Target, a bacterial PilZ domain-containing protein: MLPINPDEQRVDFRVPVDILLNKYIKGRPYVARASNLSRRGLLVHRLFEPENEEVTVGLQFQLPGTERVITCAGRVIYEHRWLPANGVEFTHIAPEHQELLDSYVLDNLPWP

Starting design, a helical minibinder of 63 residues: MSKEEERALGLRVAEILVNQYRRGEITAEVVLKFLEMGDEEFYKEYPEQKKERDEAKKEIKSQ

Predicted structure:
């Protein structure tokens, strides 16, 4: 059964992940945690970062089960209703890294 | 087509596309775009995939 994103009225397929990552805010790294991933972005939980209003972030994370590290820029596009977490859209990502993300997401979708 | 048949068609086409990806015939991007785009938009961008959709539609209607 294919996953559906009910919050956006679009189908934006997301796979569950559990990734500790570096989130860069004004050039400073903070450890954060991602709980889902799509080709467009991550749901990123705030752990240690100070309260801020920055929407542009850097992201560095390893794809689970691989040696591949994704480094890209992101933009905070929403706040989660119940969790201290943001939807973060990838904004500056090398084509090679986008391809890795696409393959990872497709390979990890929960197929029936 | 009924709503149930449209869902079955979408799932069948997704299966076909995944198999094409696994055979190296298309990229993961194409599959993900199918899953995320509306049908009209997808087939405008990838008209070559209409044959597979038509075949899947016949399969669904023959059940």
């Amino acid at each position: 059964m294919l996953p559906i994103n009910p919050d956006e009225q679009r189908v934006d397929f997301r796979v569950p992940v559990d990734i500790l990552l570096n989130k860069y805010i004004k050039g400073r790294p903070y450890v954060a945690r991602a709980s889902n991933l799509s080709r467009r972005g991550l749901l990123v939980h705030r752990l240690f970062e100070p309260e801020n209003e920055e929407v542009t972030v850097g992201l560095q994370f390893q794809l689970p089960g691989t040696e591949r590290v994704i480094t890209c820029a992101g933009r905070v596009i929403y706040e989660h209703r119940w969790l201290p977490a943001n939807g973060v859209e990838f904004t500056h990502i090398a084509p090679e890294h986008q391809e890795l993300l696409d393959s990872y997401v497709l390979d990890n979708l929960p197929w029936p | 087509m009924s709503k149930e048949e449209e869902r079955a068609l979408g799932l069948r086409v997704a299966e076909i596309l995944v198999n094409q990806y696994r055979r190296g015939e298309i990229t993961a991007e194409v599959v993900l775009k199918f899953l995320e785009m509306g049908d009209e938009e997808f087939y405008k961008e990838y008209p070559e995939q209409k044959k597979e959709r038509d075949e899947a539609k016949k399969e669904i209607k023959s059940q």

The site on the target combines a helical stretch (Asp102, Ser103, Leu106 and Asp107) with loops near the start of the chain, at Arg39, and from Leu109 to Pro112. The structures and binding effects below are a model's informed guesses, and none has been measured. Each round mutates the binder and compares the result with the parent sequence, the best design up to that point.

Problem 1. Leu11, in the binder's first helix, packs against target Leu2. What does Leu11Ile do?

Solution. Predicted affinity holds steady, and the parent sequence stays. Ile11 has no lasting contact, but binder Leu35 now meets target Trp111, and binder Glu36 and Glu41 form salt bridges with target Arg40 and Arg10, respectively. Either the Leu2 contact matters little or these gains offset its loss.

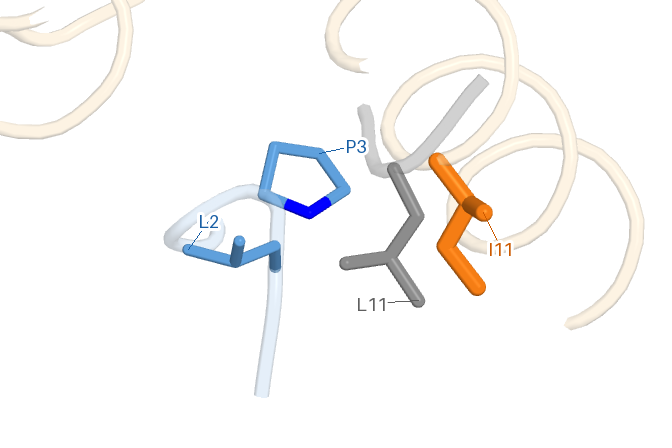
Leu11Ile near target Leu2 and Pro3, with the old side chain gray, the new one orange and target residues blue. Each close-up shows one of several predicted models, with close polar atoms joined by dashes; some don't hold up in repeat predictions, and the text doesn't count them.

Problem 2. Glu29, in the binder's second helix, forms a salt bridge with target Arg39. How does the uncharged substitution Glu29Gln fare?

Solution. There is no real change in predicted affinity, so the mutation is set aside. Gln29 makes no persistent contact, which suggests that this salt bridge contributes little.

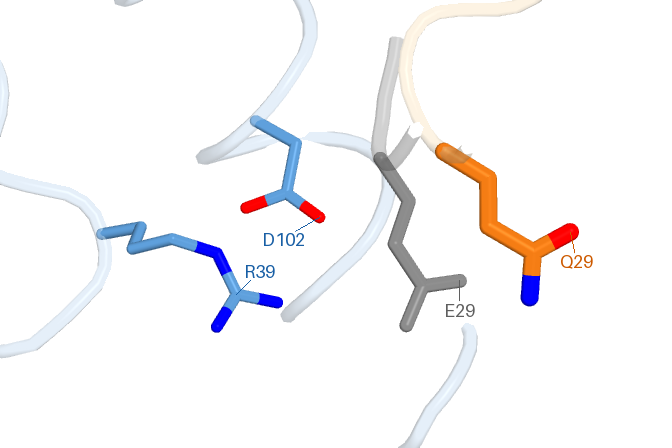
Glu29Gln beside target Arg39 and Asp102.

Problem 3. Binder Leu11 touches target Leu2, binder Leu32 lies against target Arg39, Asp102, Val105 and Leu106, and Phe34 in the second helix has no stable contact. What follows from combining Leu11Gln, Leu32Met and Phe34Tyr?

Solution. Predicted affinity rises sharply, and this becomes the parent sequence. Gln11 grazes target Trp111, Met32 keeps the old contacts except Val105, and Tyr34 still has no steady partner. The binder shifts, and its Arg22 gains a hydrogen bond to the backbone of target Trp111. The new placement may explain the gain, but no single mutation can be credited.

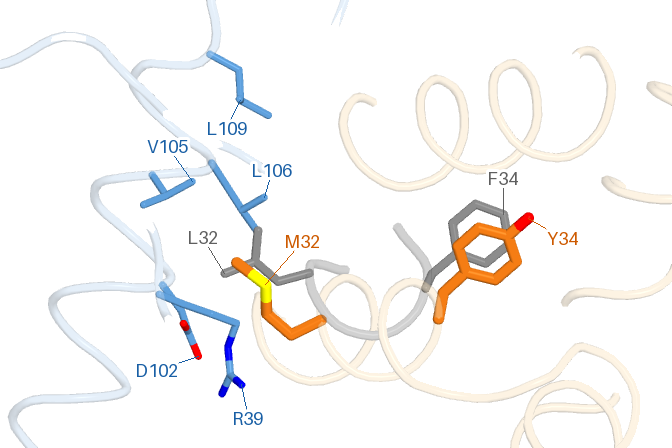
Leu32Met and Phe34Tyr with target Arg39, Asp102, Val105, Leu106 and Leu109.

Problem 4. Arg22, in the binder's first helix, hydrogen-bonds to the backbone of target Leu106, Leu109 and Trp111. What is the effect of Arg22Gly?

Solution. Predicted affinity falls steeply, and the mutation is rejected. The variant cannot be placed on the target with confidence. Arginine's long side chain can donate hydrogen bonds to backbone carbonyls, so glycine probably removes an anchor, and it may also loosen the helix.

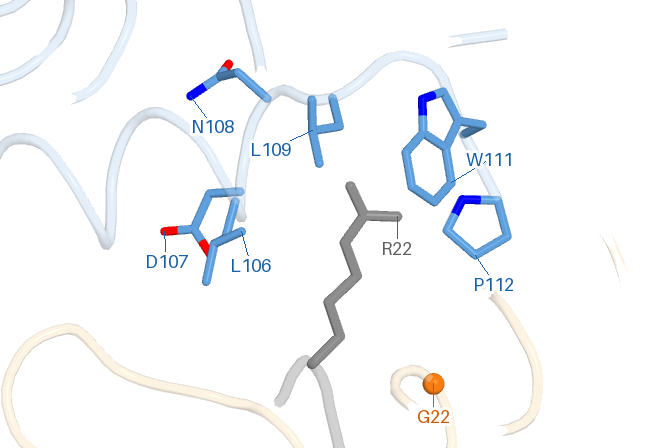
Arg22Gly laid onto the parent's pose, near target Leu106, Leu109 and Trp111.

Problem 5. Binder Met32 rests against target Arg39, Asp102 and Leu106. What happens when Met32Leu restores the original residue?

Solution. Predicted affinity is about level, and the parent sequence keeps methionine. Leu32 touches only Arg39 and Asp102. Binder Ala14 gains contact with target Trp111, while binder Arg22 loses its hydrogen bond to that residue. Neither Met32 nor that particular bond seems essential to the gain in round 3.

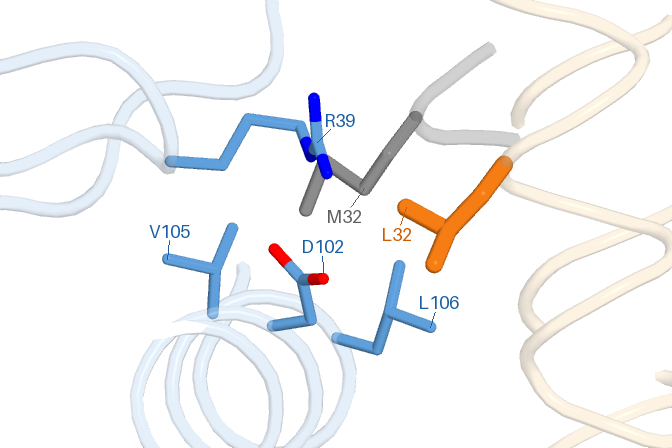
Met32Leu among target Arg39, Asp102, Val105 and Leu106.

Problem 6. Glu15, in the binder's first helix, lies on target Trp111, binder Arg22 bonds to the target backbone, and Glu36 in the second helix pairs with target Arg39. How do Glu15Asp, Arg22Gly and Glu36Ala perform together?

Solution. A large fall in predicted affinity rules out the set. No reliable binding arrangement emerges. Arg22Gly did the same alone, so the result says little about the other two mutations.

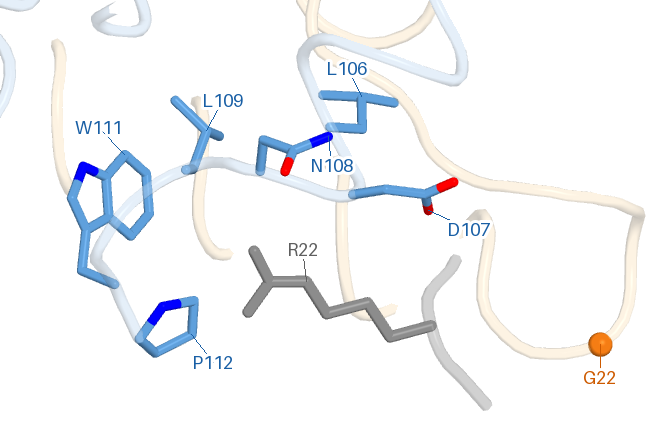
Arg22Gly overlaid on the parent's pose, with target Leu106 through Leu109, Trp111 and Pro112.

Problem 7. Leu35, in the binder's second helix, packs against target Phe13. What does Leu35Met bring?

Solution. Predicted affinity rises, and Met35 joins the parent sequence. It keeps the Phe13 contact and also reaches target Ile4 and Arg10. A longer, unbranched side chain probably fits this loop surface more fully while remaining hydrophobic.

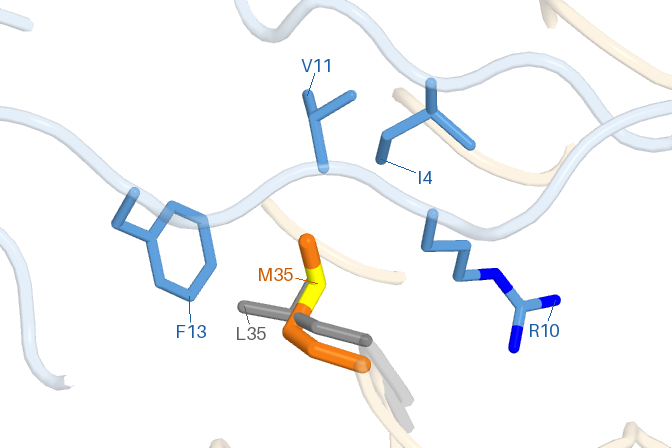
Leu35Met with target Ile4, Arg10, Val11 and Phe13.

Problem 8. Binder Glu36 makes a salt bridge with target Arg39. Which way, if any, does Glu36Tyr move predicted affinity?

Solution. It falls, and glutamate stays. Tyr36 lies against Arg39 but offers no opposite charge. Aromatic rings can interact well with arginine, yet here that appears to be a poor substitute for the ion pair.

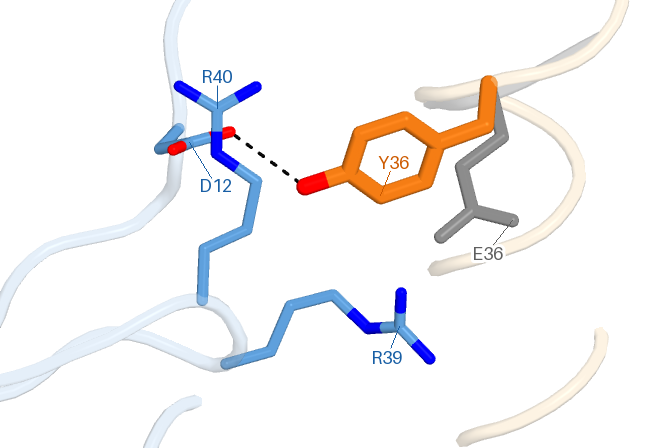
Glu36Tyr near target Asp12, Arg39 and Arg40.

Problem 9. Arg7, early in the binder's first helix, touches target Asn5. What comes of Arg7Phe?

Solution. The mutation leaves predicted affinity much as it was and is not kept. Phe7 packs against target Pro3 and Ile4 instead. This end of the target may be flexible enough to accommodate either side chain without favoring one.

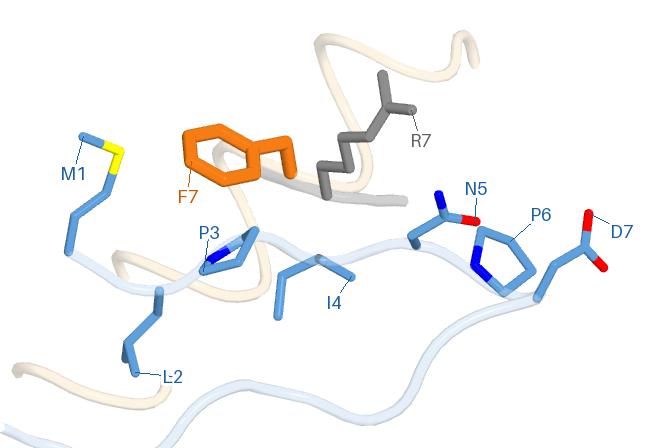
Arg7Phe alongside target residues Met1 through Asp7.

Problem 10. Tyr21, in the binder's first helix, packs against target Leu106 and Asp107 and hydrogen-bonds to Asp107. What is the result of Tyr21Trp?

Solution. Predicted affinity falls a long way, so tyrosine remains. The variant's position on the target becomes uncertain. Tryptophan is aromatic and can donate a hydrogen bond, but its larger ring and differently placed donor probably cannot reproduce tyrosine's fit.

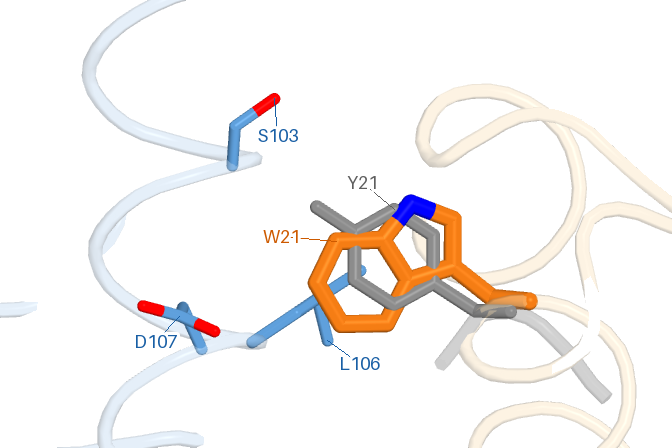
Tyr21Trp next to target Ser103, Leu106 and Asp107.

Problem 11. Ala28, in the binder's second helix, sits against target Asp102. What does Ala28Gly do?

Solution. The parent sequence stands, as predicted affinity falls. Gly28 only brushes target Leu106, and the binder moves. Its Ala14 gains contacts with target Val11 and Trp111, and its Met35 also meets that valine. However, binder Tyr21 stops packing on target Asp107, and binder Tyr34 loses a backbone hydrogen bond with target Arg10. Alanine's methyl group may help both to seat and to stabilize the helix.

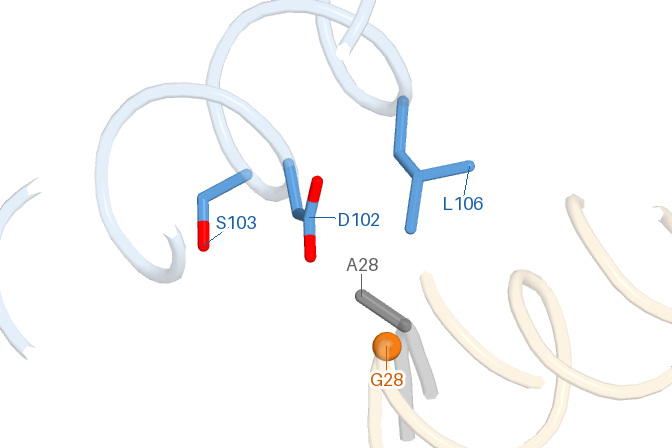
Ala28Gly facing target Asp102, Ser103 and Leu106.

Problem 12. Binder Tyr21 lies on target Leu106 and Asp107, hydrogen-bonding to the latter. How does Tyr21Asn compare?

Solution. Predicted affinity falls heavily, and the mutation is discarded. The model finds no convincing placement. Asparagine can form hydrogen bonds, but it is probably too short to reach Asp107 while covering Leu106.

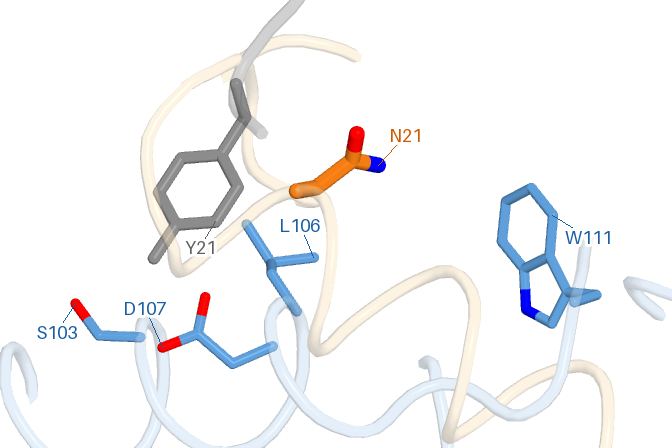
Tyr21Asn superposed on the parent's pose, with target Ser103, Leu106, Asp107 and Trp111.

Problem 13. Binder Tyr21 still has the same partners, target Leu106 and Asp107. What happens with Tyr21Arg?

Solution. The fall in predicted affinity is large, and the parent sequence is retained. Arg21 does pack on Leu106 and form a salt bridge with Asp107, although binder Ala28 loses touch with target Asp102. These contacts hardly explain so large a loss. Together with the tryptophan and asparagine results, it suggests that tyrosine's particular shape and hydroxyl position matter.

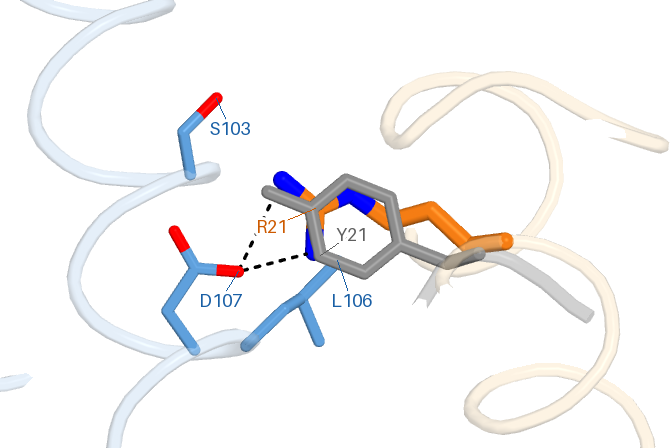
Tyr21Arg with target Ser103, Leu106 and Asp107.

Problem 14. In the binder's first helix, Lys3 pairs with target Asp7, and Glu6 sits near that same negative charge. Binder Glu36 pairs with target Arg39. What do Lys3Tyr, Glu6Asp and Glu36Phe do together?

Solution. Predicted affinity falls markedly, and none is carried forward. Tyr3 skims target Glu8, Asp6 has no consistent contact, and Phe36 lies against target Arg39 and Arg40. The binder shifts, bringing its Ala14 onto target Trp111. The lost salt bridges are a plausible cause, in keeping with round 8, but the individual effects cannot be separated.

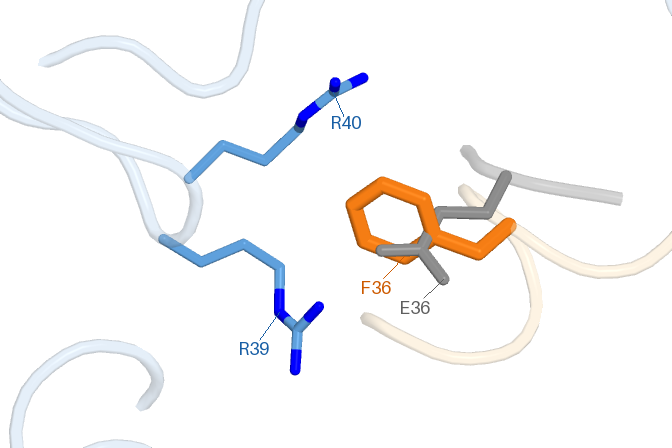
Glu36Phe beside target Arg39 and Arg40.

Problem 15. Ala14, in the binder's first helix, makes only glancing contact with target Ile4, Phe13 and Trp111. What is the effect of Ala14Ile?

Solution. A rise in predicted affinity makes this the new parent sequence. Ile14 packs against both Phe13 and Trp111. The larger hydrophobic side chain likely fills space beside these aromatic rings that alanine left open.

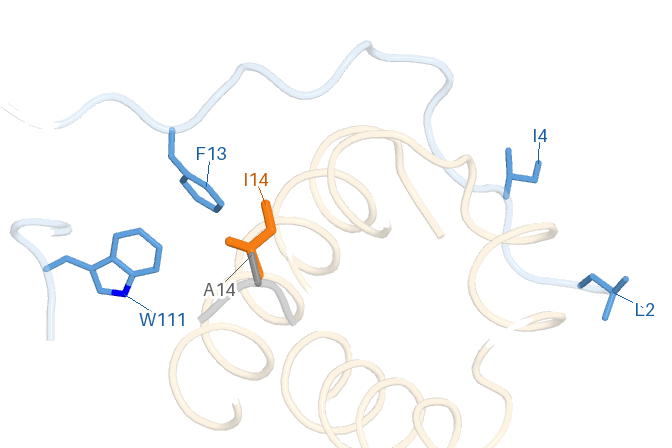
Ala14Ile among target Leu2, Ile4, Phe13 and Trp111.

Problem 16. Binder Tyr21 contacts target Leu106 and Asp107. Binder Tyr34 packs against target Arg10 and hydrogen-bonds with it, partly through backbone, while Asp39 in the binder's third helix forms a salt bridge with the same arginine. How do Tyr21Ile, Tyr34Phe and Asp39Ser fare?

Solution. Predicted affinity falls far below that of the parent sequence, which stays. No trustworthy arrangement is found. The mutations remove polar groups that suit target Asp107 and Arg10. Losing Tyr21 could be enough, given earlier rounds, so the importance of the other two remains unresolved.

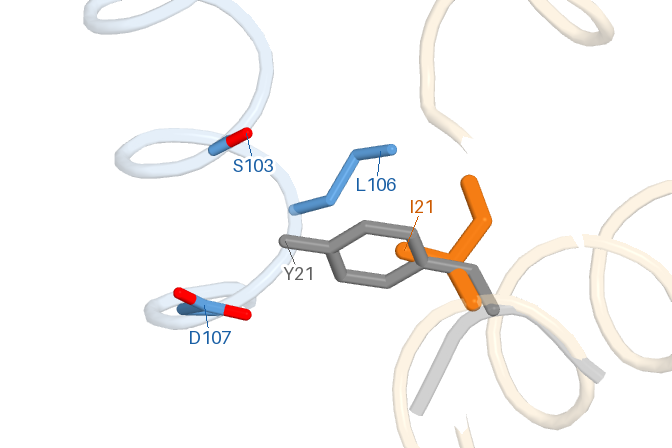
Tyr21Ile laid onto the parent's pose, near target Ser103, Leu106 and Asp107.

Problem 17. Gly10, in the binder's first helix, has no regular contact with the target. What does Gly10Ala do?

Solution. Predicted affinity is essentially unchanged, so glycine is kept. Ala10 lightly touches target Ile4 and Arg10, and binder Arg7 gains a hydrogen bond to the backbone of target Pro6. Alanine generally favors helices, but these peripheral changes seem to add little.

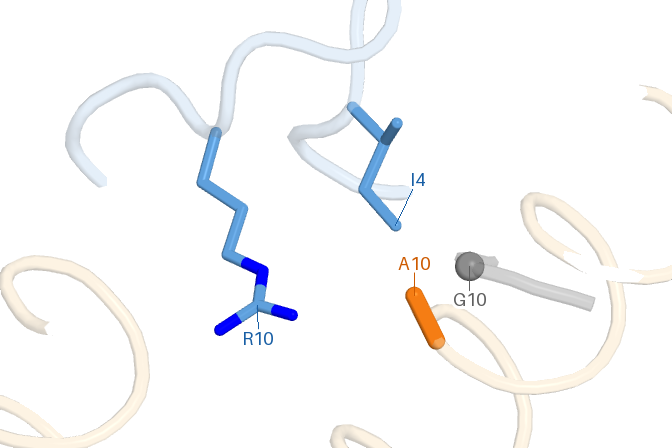
Gly10Ala near target Ile4 and Arg10.

Problem 18. Binder Arg22 hydrogen-bonds to the backbone of target Leu106, Leu109 and Trp111. What follows from Arg22Ile?

Solution. Predicted affinity falls sharply, and arginine stays. The variant has no dependable placement. Isoleucine suits a helix better than glycine does, yet neither side chain can form hydrogen bonds, which points to arginine's reach and polar tip as the missing features.

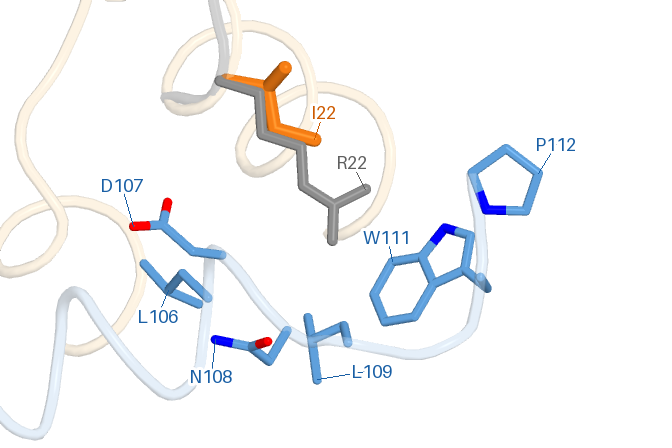
Arg22Ile overlaid on the parent's pose, with target Leu106, Leu109, Trp111 and Pro112.

The best design comes from round 15 and carries Leu11Gln, Ala14Ile, Leu32Met, Phe34Tyr and Leu35Met. Its predicted affinity is far above that of the starting design, and its interface is modelled with confidence.

Final sequence: MSKEEERALGQRVIEILVNQYRRGEITAEVVMKYMEMGDEEFYKEYPEQKKERDEAKKEIKSQ

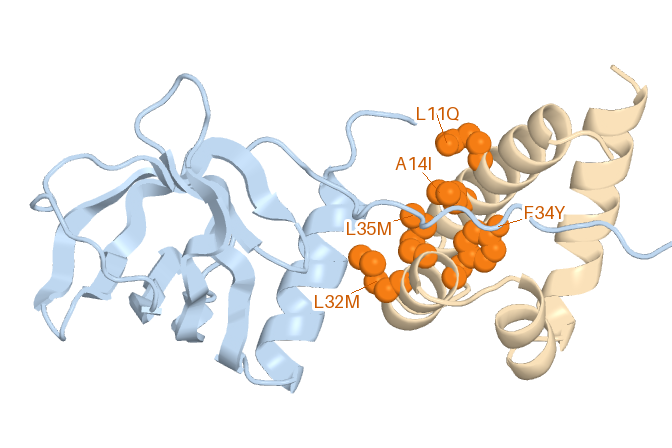
The whole final complex, with the target pale blue, the binder pale orange and side chains that differ from the start as orange spheres.

Against this target, the predictions favor two specific anchors on the binder's first helix: Tyr21, covering target Leu106 and hydrogen-bonding to Asp107, and Arg22, bonding to the target backbone at Leu106, Leu109 and Trp111. They also favor substantial hydrophobic side chains around target Phe13, with binder Ile14 reaching Trp111 as well and binder Met35 extending to Arg10.

On the second helix, the predictions prefer alanine at 28, against target Asp102, and glutamate at 36, opposite target Arg39, while methionine or leucine serves at 32. Binder Tyr34, Asp39 and the backbone of Met37 engage target Arg10 in the model, though their separate contributions are untested. Binder positions 7, 10, 11 and 29 appear tolerant of the substitutions tried. The changes to avoid, by these predictions, are replacing Tyr21 or Arg22, trimming Ala28 to glycine, and trading the charge of Glu36 for an aromatic ring.